# Mutating a nanobody against a phage integrase SAM-like domain

The target is the phage integrase N-terminal SAM-like domain-containing protein from Thiohalobacter sp. IOR34.

Target sequence: MTGIRLLDQVRNTIRALHYSRKTEQAYCYWIRHYIRFHQYRHPISLCNRDVARFLSHLALERRLSVTSQHQAFNALVFLYAEVLGKPLGKADGWVRESCSVLGHG

Starting nanobody, numbered sequentially: QVQLVESGGGLVRPGGSLRLSCAASGSISNIFIMGWYRQAPGKQRELVARIYSFGLTEYADSVKGRFTISRDNAKNAVYLQMNSLKPEDTAVYYCNALDISRHVSDYWGQGTQVTVSS

This is the structural model for those sequences.
Amino acid sequence: MTGIRLLDQVRNTIRALHYSRKTEQAYCYWIRHYIRFHQYRHPISLCNRDVARFLSHLALERRLSVTSQHQAFNALVFLYAEVLGKPLGKADGWVRESCSVLGHG
Amino acid sequence: QVQLVESGGGLVRPGGSLRLSCAASGSISNIFIMGWYRQAPGKQRELVARIYSFGLTEYADSVKGRFTISRDNAKNAVYLQMNSLKPEDTAVYYCNALDISRHVSDYWGQGTQVTVSS
């Protein structure tokens, strides 16, 4: 399963960077929920808009606290920058006008 | 350090309009999200609207169709046009920016009061 192997990579990266156990638990929690939200598609195939859809879900459907939403965002920034080597944002051509999602939004 | 400077709050009658402005200053290099949150007395701070660096916008259901968020990426500024204001919109409105340059940095403005009363 995509989630199992990716989470092992996440844990290994966190430990190699000497982050705390609390950080490891929090990041794995949010990354797991992010993967599940996108029907277990590997995050390397997702784009900035897919991050936004997850955050929208947390804010508008789950109505989580602002603190929780920002913790989730921190975990995803870490995932894309440190684990996948594809930092979020406009840096150097990672902006997409459209991305591969199930065609019905 | 980054400072968020807000303006545009005030007192208006129901059905009126206000425009909030927020500009980020200082050493900012990669803001991914800017937005507006609000907090009414006795309630948690809630998302009103936010805009991503790639142009996507999001709105709370309660403000959809009445509020419009826009962003000037060159100035690192965000604006909230609030039309058809209702007493339920009364709150302190906070500007927020999430910068992802080197570390995720979460910046908040001081807040500006919006009061809608008959």
């Amino acid at each position: 399963m995509t989630g199992i192997r990716l989470l092992d990579q996440v844990r290994n990266t966190i430990r190699a960077l000497h982050y705390s156990r609390k950080t490891e638990q929090a990041y794995c929690y949010w990354i797991r929920h992010y993967i599940r939200f996108h029907q277990y598609r590997h995050p390397i195939s997702l784009c900035n808009r897919d991050v936004a859809r997850f955050l929208s879900h947390l804010a508008l459907e789950r109505r989580l606290s602002v603190t929780s939403q920002h913790q989730a965002f921190n975990a995803l920034v870490f995932l894309y920058a440190e684990v996948l080597g594809k930092p979020l944002g406009k840096a150097d051509g990672w902006v997409r006008e459209s991305c591969s999602v199930l065609g019905h939004g | 350090q980054v400072q968020l400077v807000e303006s545009g709050g005030g007192l208006v009658r129901p059905g009126g309009s206000l425009r909030l402005s927020c500009a980020a200053s200082g050493s900012i290099s990669n803001i991914f999200i800017m937005g507006w949150y609000r907090q009414a007395p006795g309630k948690q701070r809630e998302l009103v609207a936010r805009i991503y660096s790639f142009g996507l916008t999001e709105y709370a259901d309660s403000v959809k169709g009445r509020f419009t968020i826009s962003r000037d990426n060159a100035k690192n500024a965000v604006y909230l046009q609030m039309n058809s204001l209702k007493p339920e919109d009364t709150a302190v409105y906070y500007c927020n920016a999430l910068d992802i340059s080197r570390h995720v940095s979460d910046y908040w403005g001081q807040g500006t009061q919006v009061t809608v009363s008959s």

All structures and binding effects described here were computed, not measured.

## Contacts along the target's helices

The first candidate carried R50V/Y52D/N96D. In the binder's CDR2, R50 had hydrogen-bonded to target Q69 and the backbone of target L55, and Y52 had packed against target A52. In CDR3, N96 had grazed target H70. This variant was predicted to bind far worse, and it had no reliable binding pose. Removing two large side chains while adding two negative charges may have left the interface poorly filled, though no single mutation could be blamed.

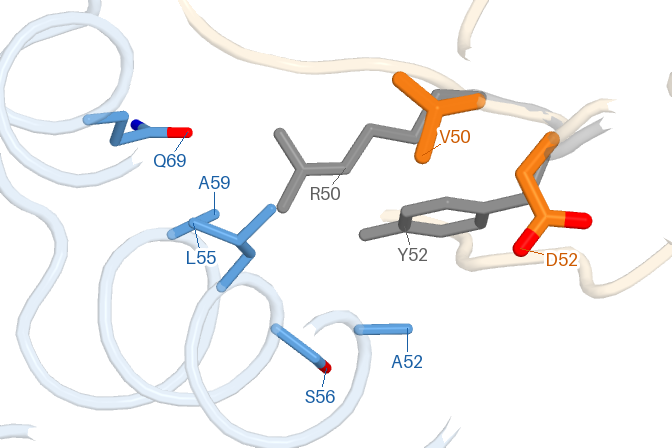
R50V and Y52D overlaid on the parent's pose near target A52, L55, S56 and Q69, with old side chains gray, new ones orange and target residues blue. Throughout, dashed lines are the polar contacts of just the one model drawn; the discussion ignores those that don't recur across predictions.

D106Q replaced a CDR3 aspartate that hydrogen-bonded to target H70. Predicted affinity turned out lower. The glutamine rested against H70 without the hydrogen bond, which suggested that in this pose contact alone did not make up for the polar interaction.

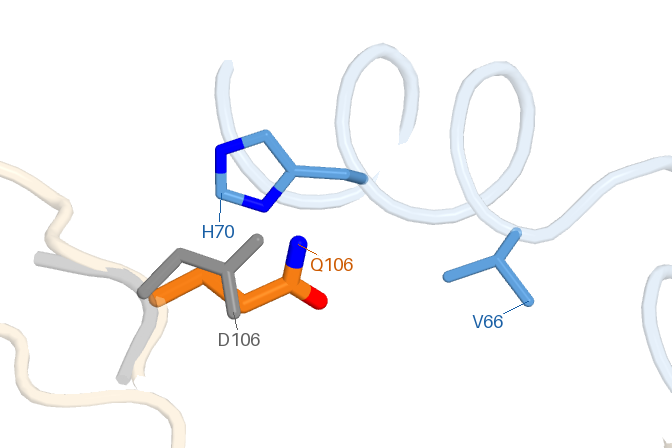
D106Q beside target V66 and H70.

I33K/S53G/V104D touched all three CDRs. I33 had packed on target F73, S53 had brushed target K90, and V104 had lain against target F73, N74 and V77. Against the parent, the best design so far, binding was computed to be much weaker. No convincing pose emerged, plausibly because two charged groups now faced a largely hydrophobic patch.

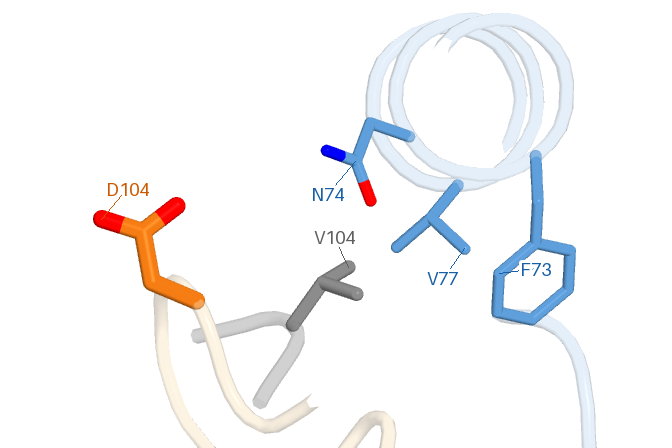
V104D superimposed on the parent's pose, with target F73, N74 and V77.

N96H put a ring where the asparagine had only skimmed target H70. The variant was expected to bind less well. H96 found no stable partner, and three packing contacts disappeared: I33 with target F73, L56 with target R49, and L98 with H70. The larger residue may have disturbed the seating of the loops.

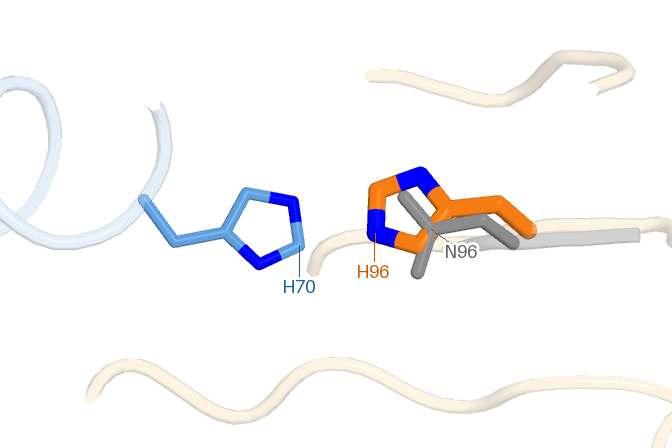
N96H next to target H70.

## The surface around target N48 and R49

In N30I/F32E/F54W, the binder gave up N30, which lightly touched target L88, and two phenylalanines. F32 had packed against target N48, F73, L88 and G89, and F54 against target N48 and R49. Modelled affinity fell sharply, and the complex could not be placed with confidence. Glutamate was probably a poor substitute for a well-surrounded aromatic ring, although the other mutations may have contributed.

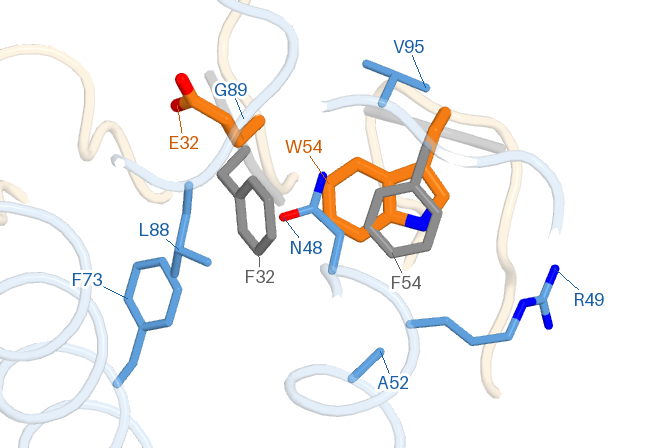
F54W and F32E laid onto the parent's pose among target N48, R49, F73, L88 and G89.

F32V/F54Q/D106Y replaced the same two rings, along with the aspartate bonded to target H70. Compared with the parent, predicted binding was far weaker. Again there was no dependable pose. Neither the short valine nor the polar glutamine offers a broad, flat face, so lost packing was a likely factor.

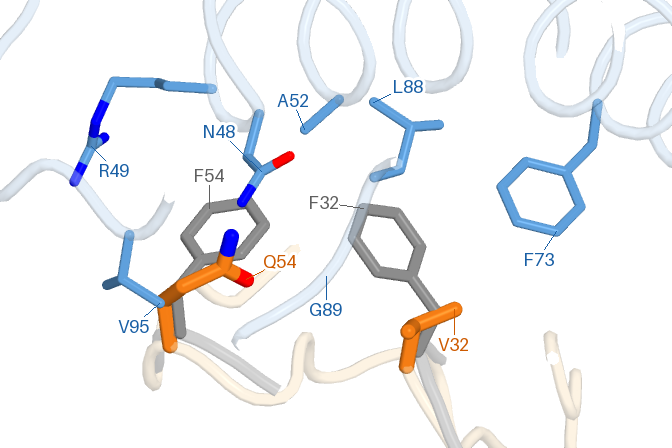
F54Q and F32V overlaid on the parent's pose near target N48, R49, F73 and L88.

L56Q swapped a CDR2 leucine lying against target R49 for a polar residue of similar size. This variant was predicted to bind far worse, with no well-defined pose. One lost contact hardly explained so large an effect, and the leucine may also have supported the shape of its own loop.

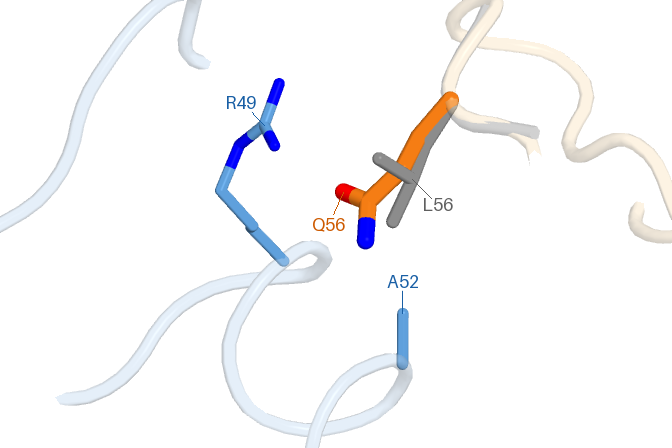
L56Q superimposed on the parent's pose beside target R49 and A52.

## Target H70 and the helix bearing A52 and S56

N96Y returned to the binder position that just reached target H70. Computed affinity came out much lower. The tyrosine did pack on H70 and hydrogen-bond to it, and binder E58 gained a hydrogen bond to target S56. However, L98 lost H70, V104 lost target F73, and L56 lost target R49. As with histidine, a bulky residue here seemed to come at its neighbours' expense.

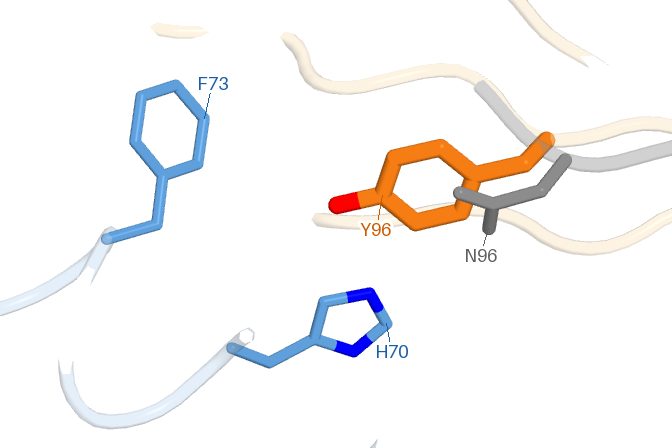
N96Y with target H70 and F73.

E58D shortened by one carbon a CDR2 side chain that packed on target S56. Relative to the parent, binding was predicted to be stronger. D58 kept the packing and added a hydrogen bond to S56. Binder F54 gained contact with target A52, and binder D61 formed a salt bridge with target R63, while I33, R45 and L56 each lost a packing contact. The shorter, less flexible side chain probably held its carboxylate at a better distance from the serine. This candidate became the parent.

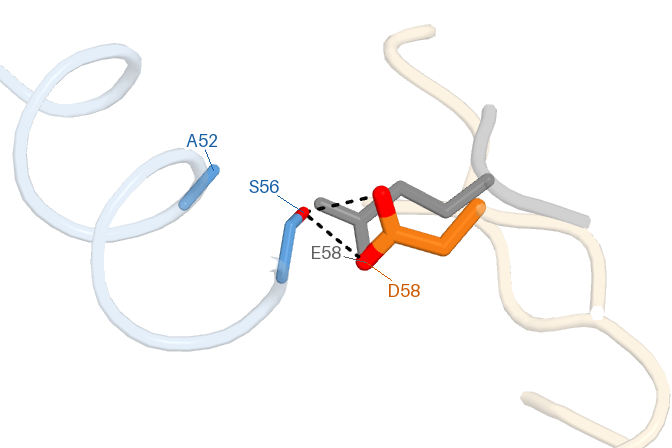
E58D beside target A52 and S56.

Y52N removed the binder's ring from its place against target A52. The variant was expected to bind far more poorly, and it settled into no clear pose. An alanine leaves an open, nonpolar spot on a helix, which tyrosine could presumably cover and a small amide could not.

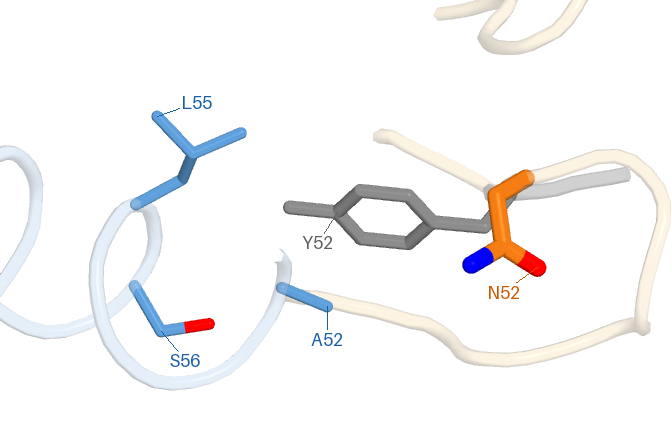
Y52N laid onto the parent's pose near target A52, L55 and S56.

Y52F/F54Y/L98M made three conservative swaps. Y52 had contacted target A52, F54 target N48, R49 and A52, and L98 target H70 and F73. Predicted affinity turned out far lower, with no trustworthy pose. The parent's contacts offered no clear explanation, though moving a hydroxyl between rings or loosening a leucine into a methionine can upset a close fit.

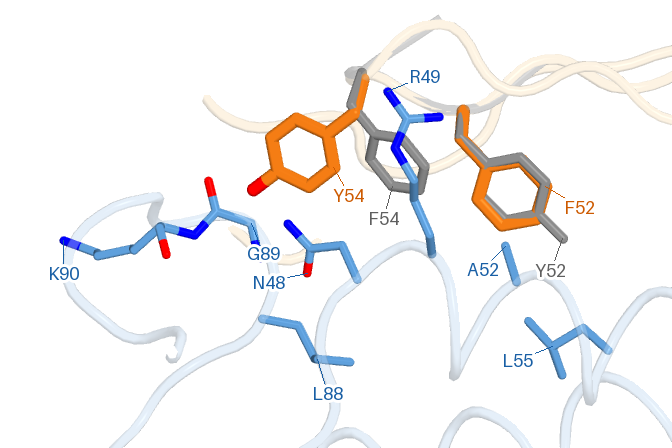
F54Y and Y52F overlaid on the parent's pose, with target N48, R49, A52 and L55.

R50K/Y52V/Y59S altered three CDR2 residues. R50 had bonded to target Q69 and the L55 backbone, Y52 had covered target A52, and Y59 had grazed target L60. Against the parent, modelled binding was much weaker, and the pose was unresolved. Lysine keeps arginine's charge but bridges two partners less easily, and valine probably left A52 poorly covered.

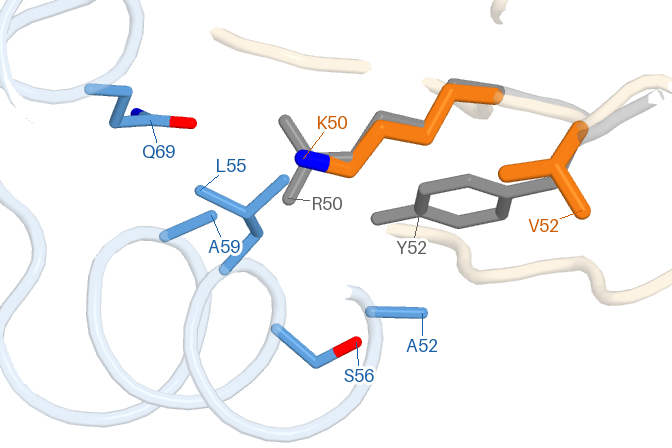
R50K and Y52V superimposed on the parent's pose near target A52, L55, S56 and Q69.

## The patch around target F73

L98I moved the branch point of a CDR3 side chain that packed on target H70 and F73. This variant was predicted to bind worse. I98 touched only F73, and framework W108 lost target V66, although Y52 gained a hydrogen bond to the backbone of target A52. Branching closer to the backbone seemed to fit this site less well.

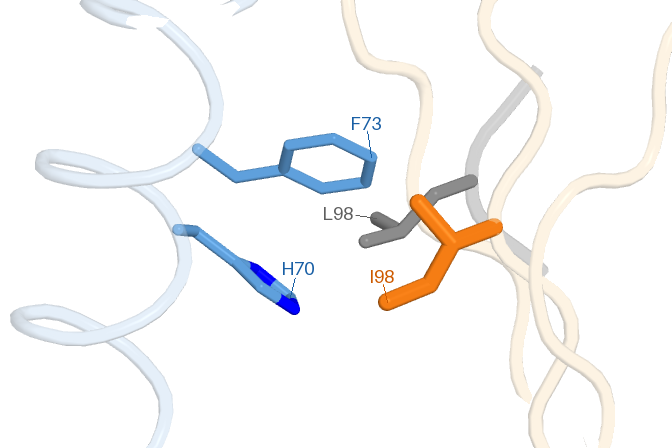
L98I between target H70 and F73.

R50L/Y59R/L98I paired that swap with changes to R50, bonded to target L55 and Q69, and Y59, at the fringe of target L60. Computed affinity dropped steeply. L50 only brushed target S56, R59 remained marginal, and I98 again reached F73 alone. The bonds from D58 to S56 and from D61 to target R63 also vanished. New contacts from N30, I33 and L47 apparently could not offset the polar losses across CDR2.

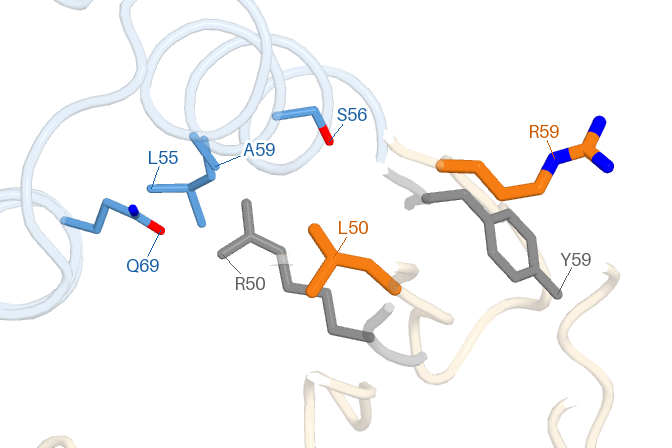
R50L and Y59R with target L55, S56, A59 and Q69.

I33A/V104T/D106Q changed I33, by now only grazing target L55 and F73, V104, packed on target F73, N74 and V77, and D106, bonded to target H70. Compared with the parent, predicted binding was stronger, and the binder shifted its pose. A33 just touched target W94 and T104 had no lasting contact, while Q106 both packed on H70 and hydrogen-bonded to it. Binder N30 gained backbone hydrogen bonds with target A91 and G93, whereas R50 lost its hydrogen bonds and D61 its salt bridge.

Trimming two hydrophobic residues may have let CDR1 settle against the target's loop, but the credit belonged to the set. D106Q alone had been unfavorable in an earlier parent, so its value seemed to depend on context. All three mutations were carried forward alongside E58D.

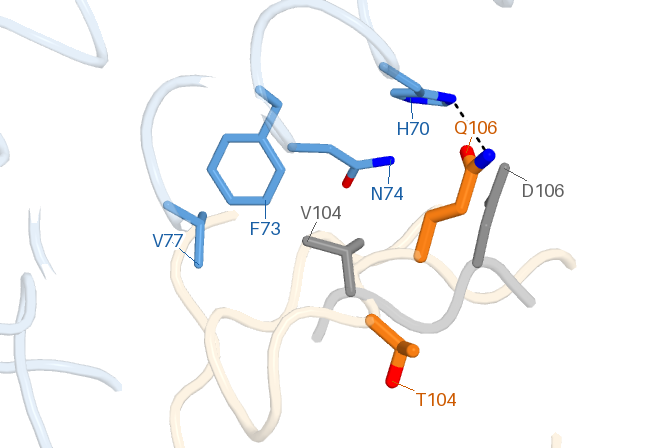
V104T and D106Q near target H70, F73, N74 and V77.

## The CDR1 and CDR2 side of the interface

A33D/D58E/Q106D placed a charge where A33 skimmed target W94 and reverted two residues: D58, which contacted target S56 and L60, and Q106, which contacted target H70. The variant was predicted to bind far worse, with no credible pose. The reversions may have cost two hydrogen bonds, and an aspartate may have been hard to accommodate beside the tryptophan.

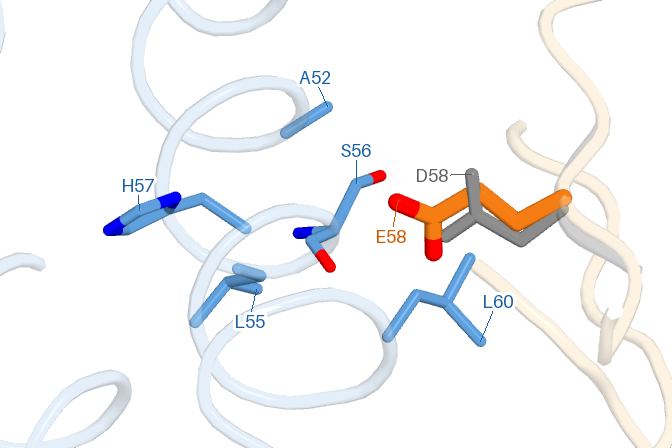
D58E laid onto the parent's pose near target A52, L55, S56, H57 and L60.

N30D/F54Y/L98Y changed N30, bonded to the backbone of target A91 and G93, F54, packed on target N48, R49, A52 and E97, and L98, resting on target F73. Expected affinity turned out much lower, and no reliable pose was found. Aspartate cannot donate a side-chain hydrogen bond as asparagine can, and either tyrosine may have crowded its site.

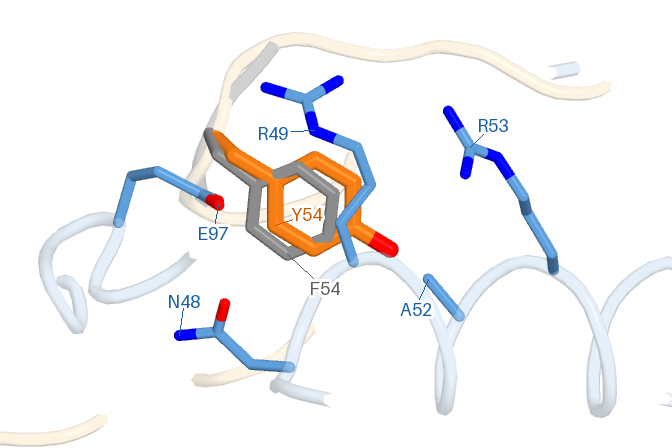
F54Y overlaid on the parent's pose among target N48, R49, A52, R53 and E97.

T57K mutated a CDR2 threonine with no persistent target contact. Against the parent, predicted binding was about equivalent. The lysine made no lasting contact either, so its charge probably stayed in solvent. The parent was kept.

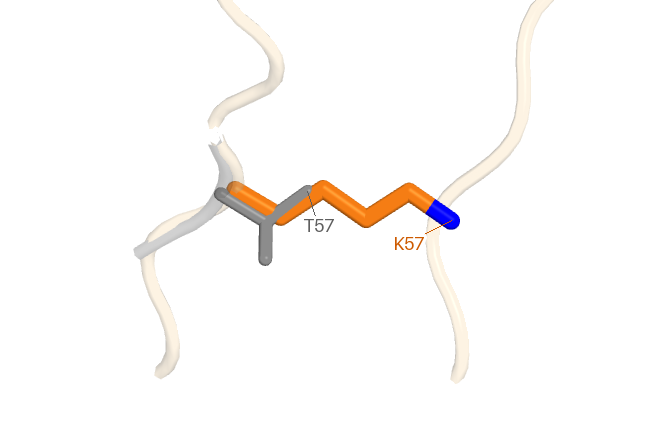
T57K, with no target residue close enough to be drawn.

## The interface as a whole

The best design carried I33A/E58D/V104T/D106Q. It was predicted to bind far better than the starting nanobody, with a confidently modelled interface.

Final sequence: QVQLVESGGGLVRPGGSLRLSCAASGSISNIFAMGWYRQAPGKQRELVARIYSFGLTDYADSVKGRFTISRDNAKNAVYLQMNSLKPEDTAVYYCNALDISRHTSQYWGQGTQVTVSS

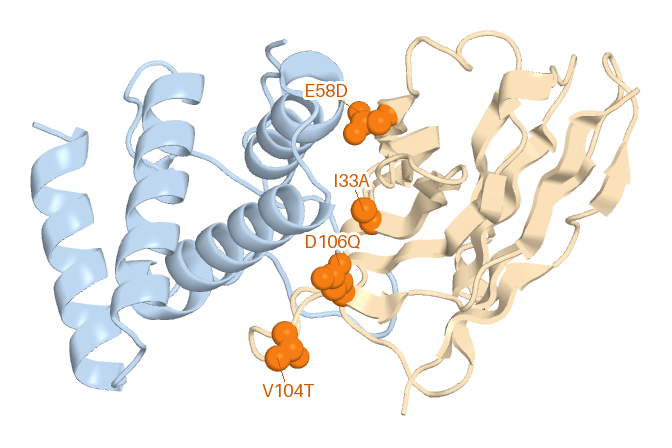
The final complex, with the target pale blue, the binder pale orange and the side chains that differ from the start as orange spheres.

The predictions favored nonpolar cover over the target's helices. Binder F32, Y52 and F54 surrounded target A52, and F32, L98 and I100 converged on target F73. Framework Y37, R45 and W108 packed on target V66. At the target's loop, binder N30 and I31 paired backbone to backbone with A91, G93 and V95, while I31, M34, S53, R71 and V78 gathered around target W94.

They also favored polar groups of the right length: aspartate at binder position 58 for target S56 and, in the shifted pose, glutamine at 106 for target H70. Small residues at 33 and 104 were favored as part of the set that included that glutamine, and position 57 tolerated a lysine.

The clearest changes to avoid, each unfavorable alone in the parent where it was tried, were rings at binder position 96, asparagine at 52, glutamine at 56 and isoleucine at 98. Replacing F32, R50 or F54, or putting a charge at 33 or 104, also went with much weaker predicted binding, but these changes were only seen in combinations.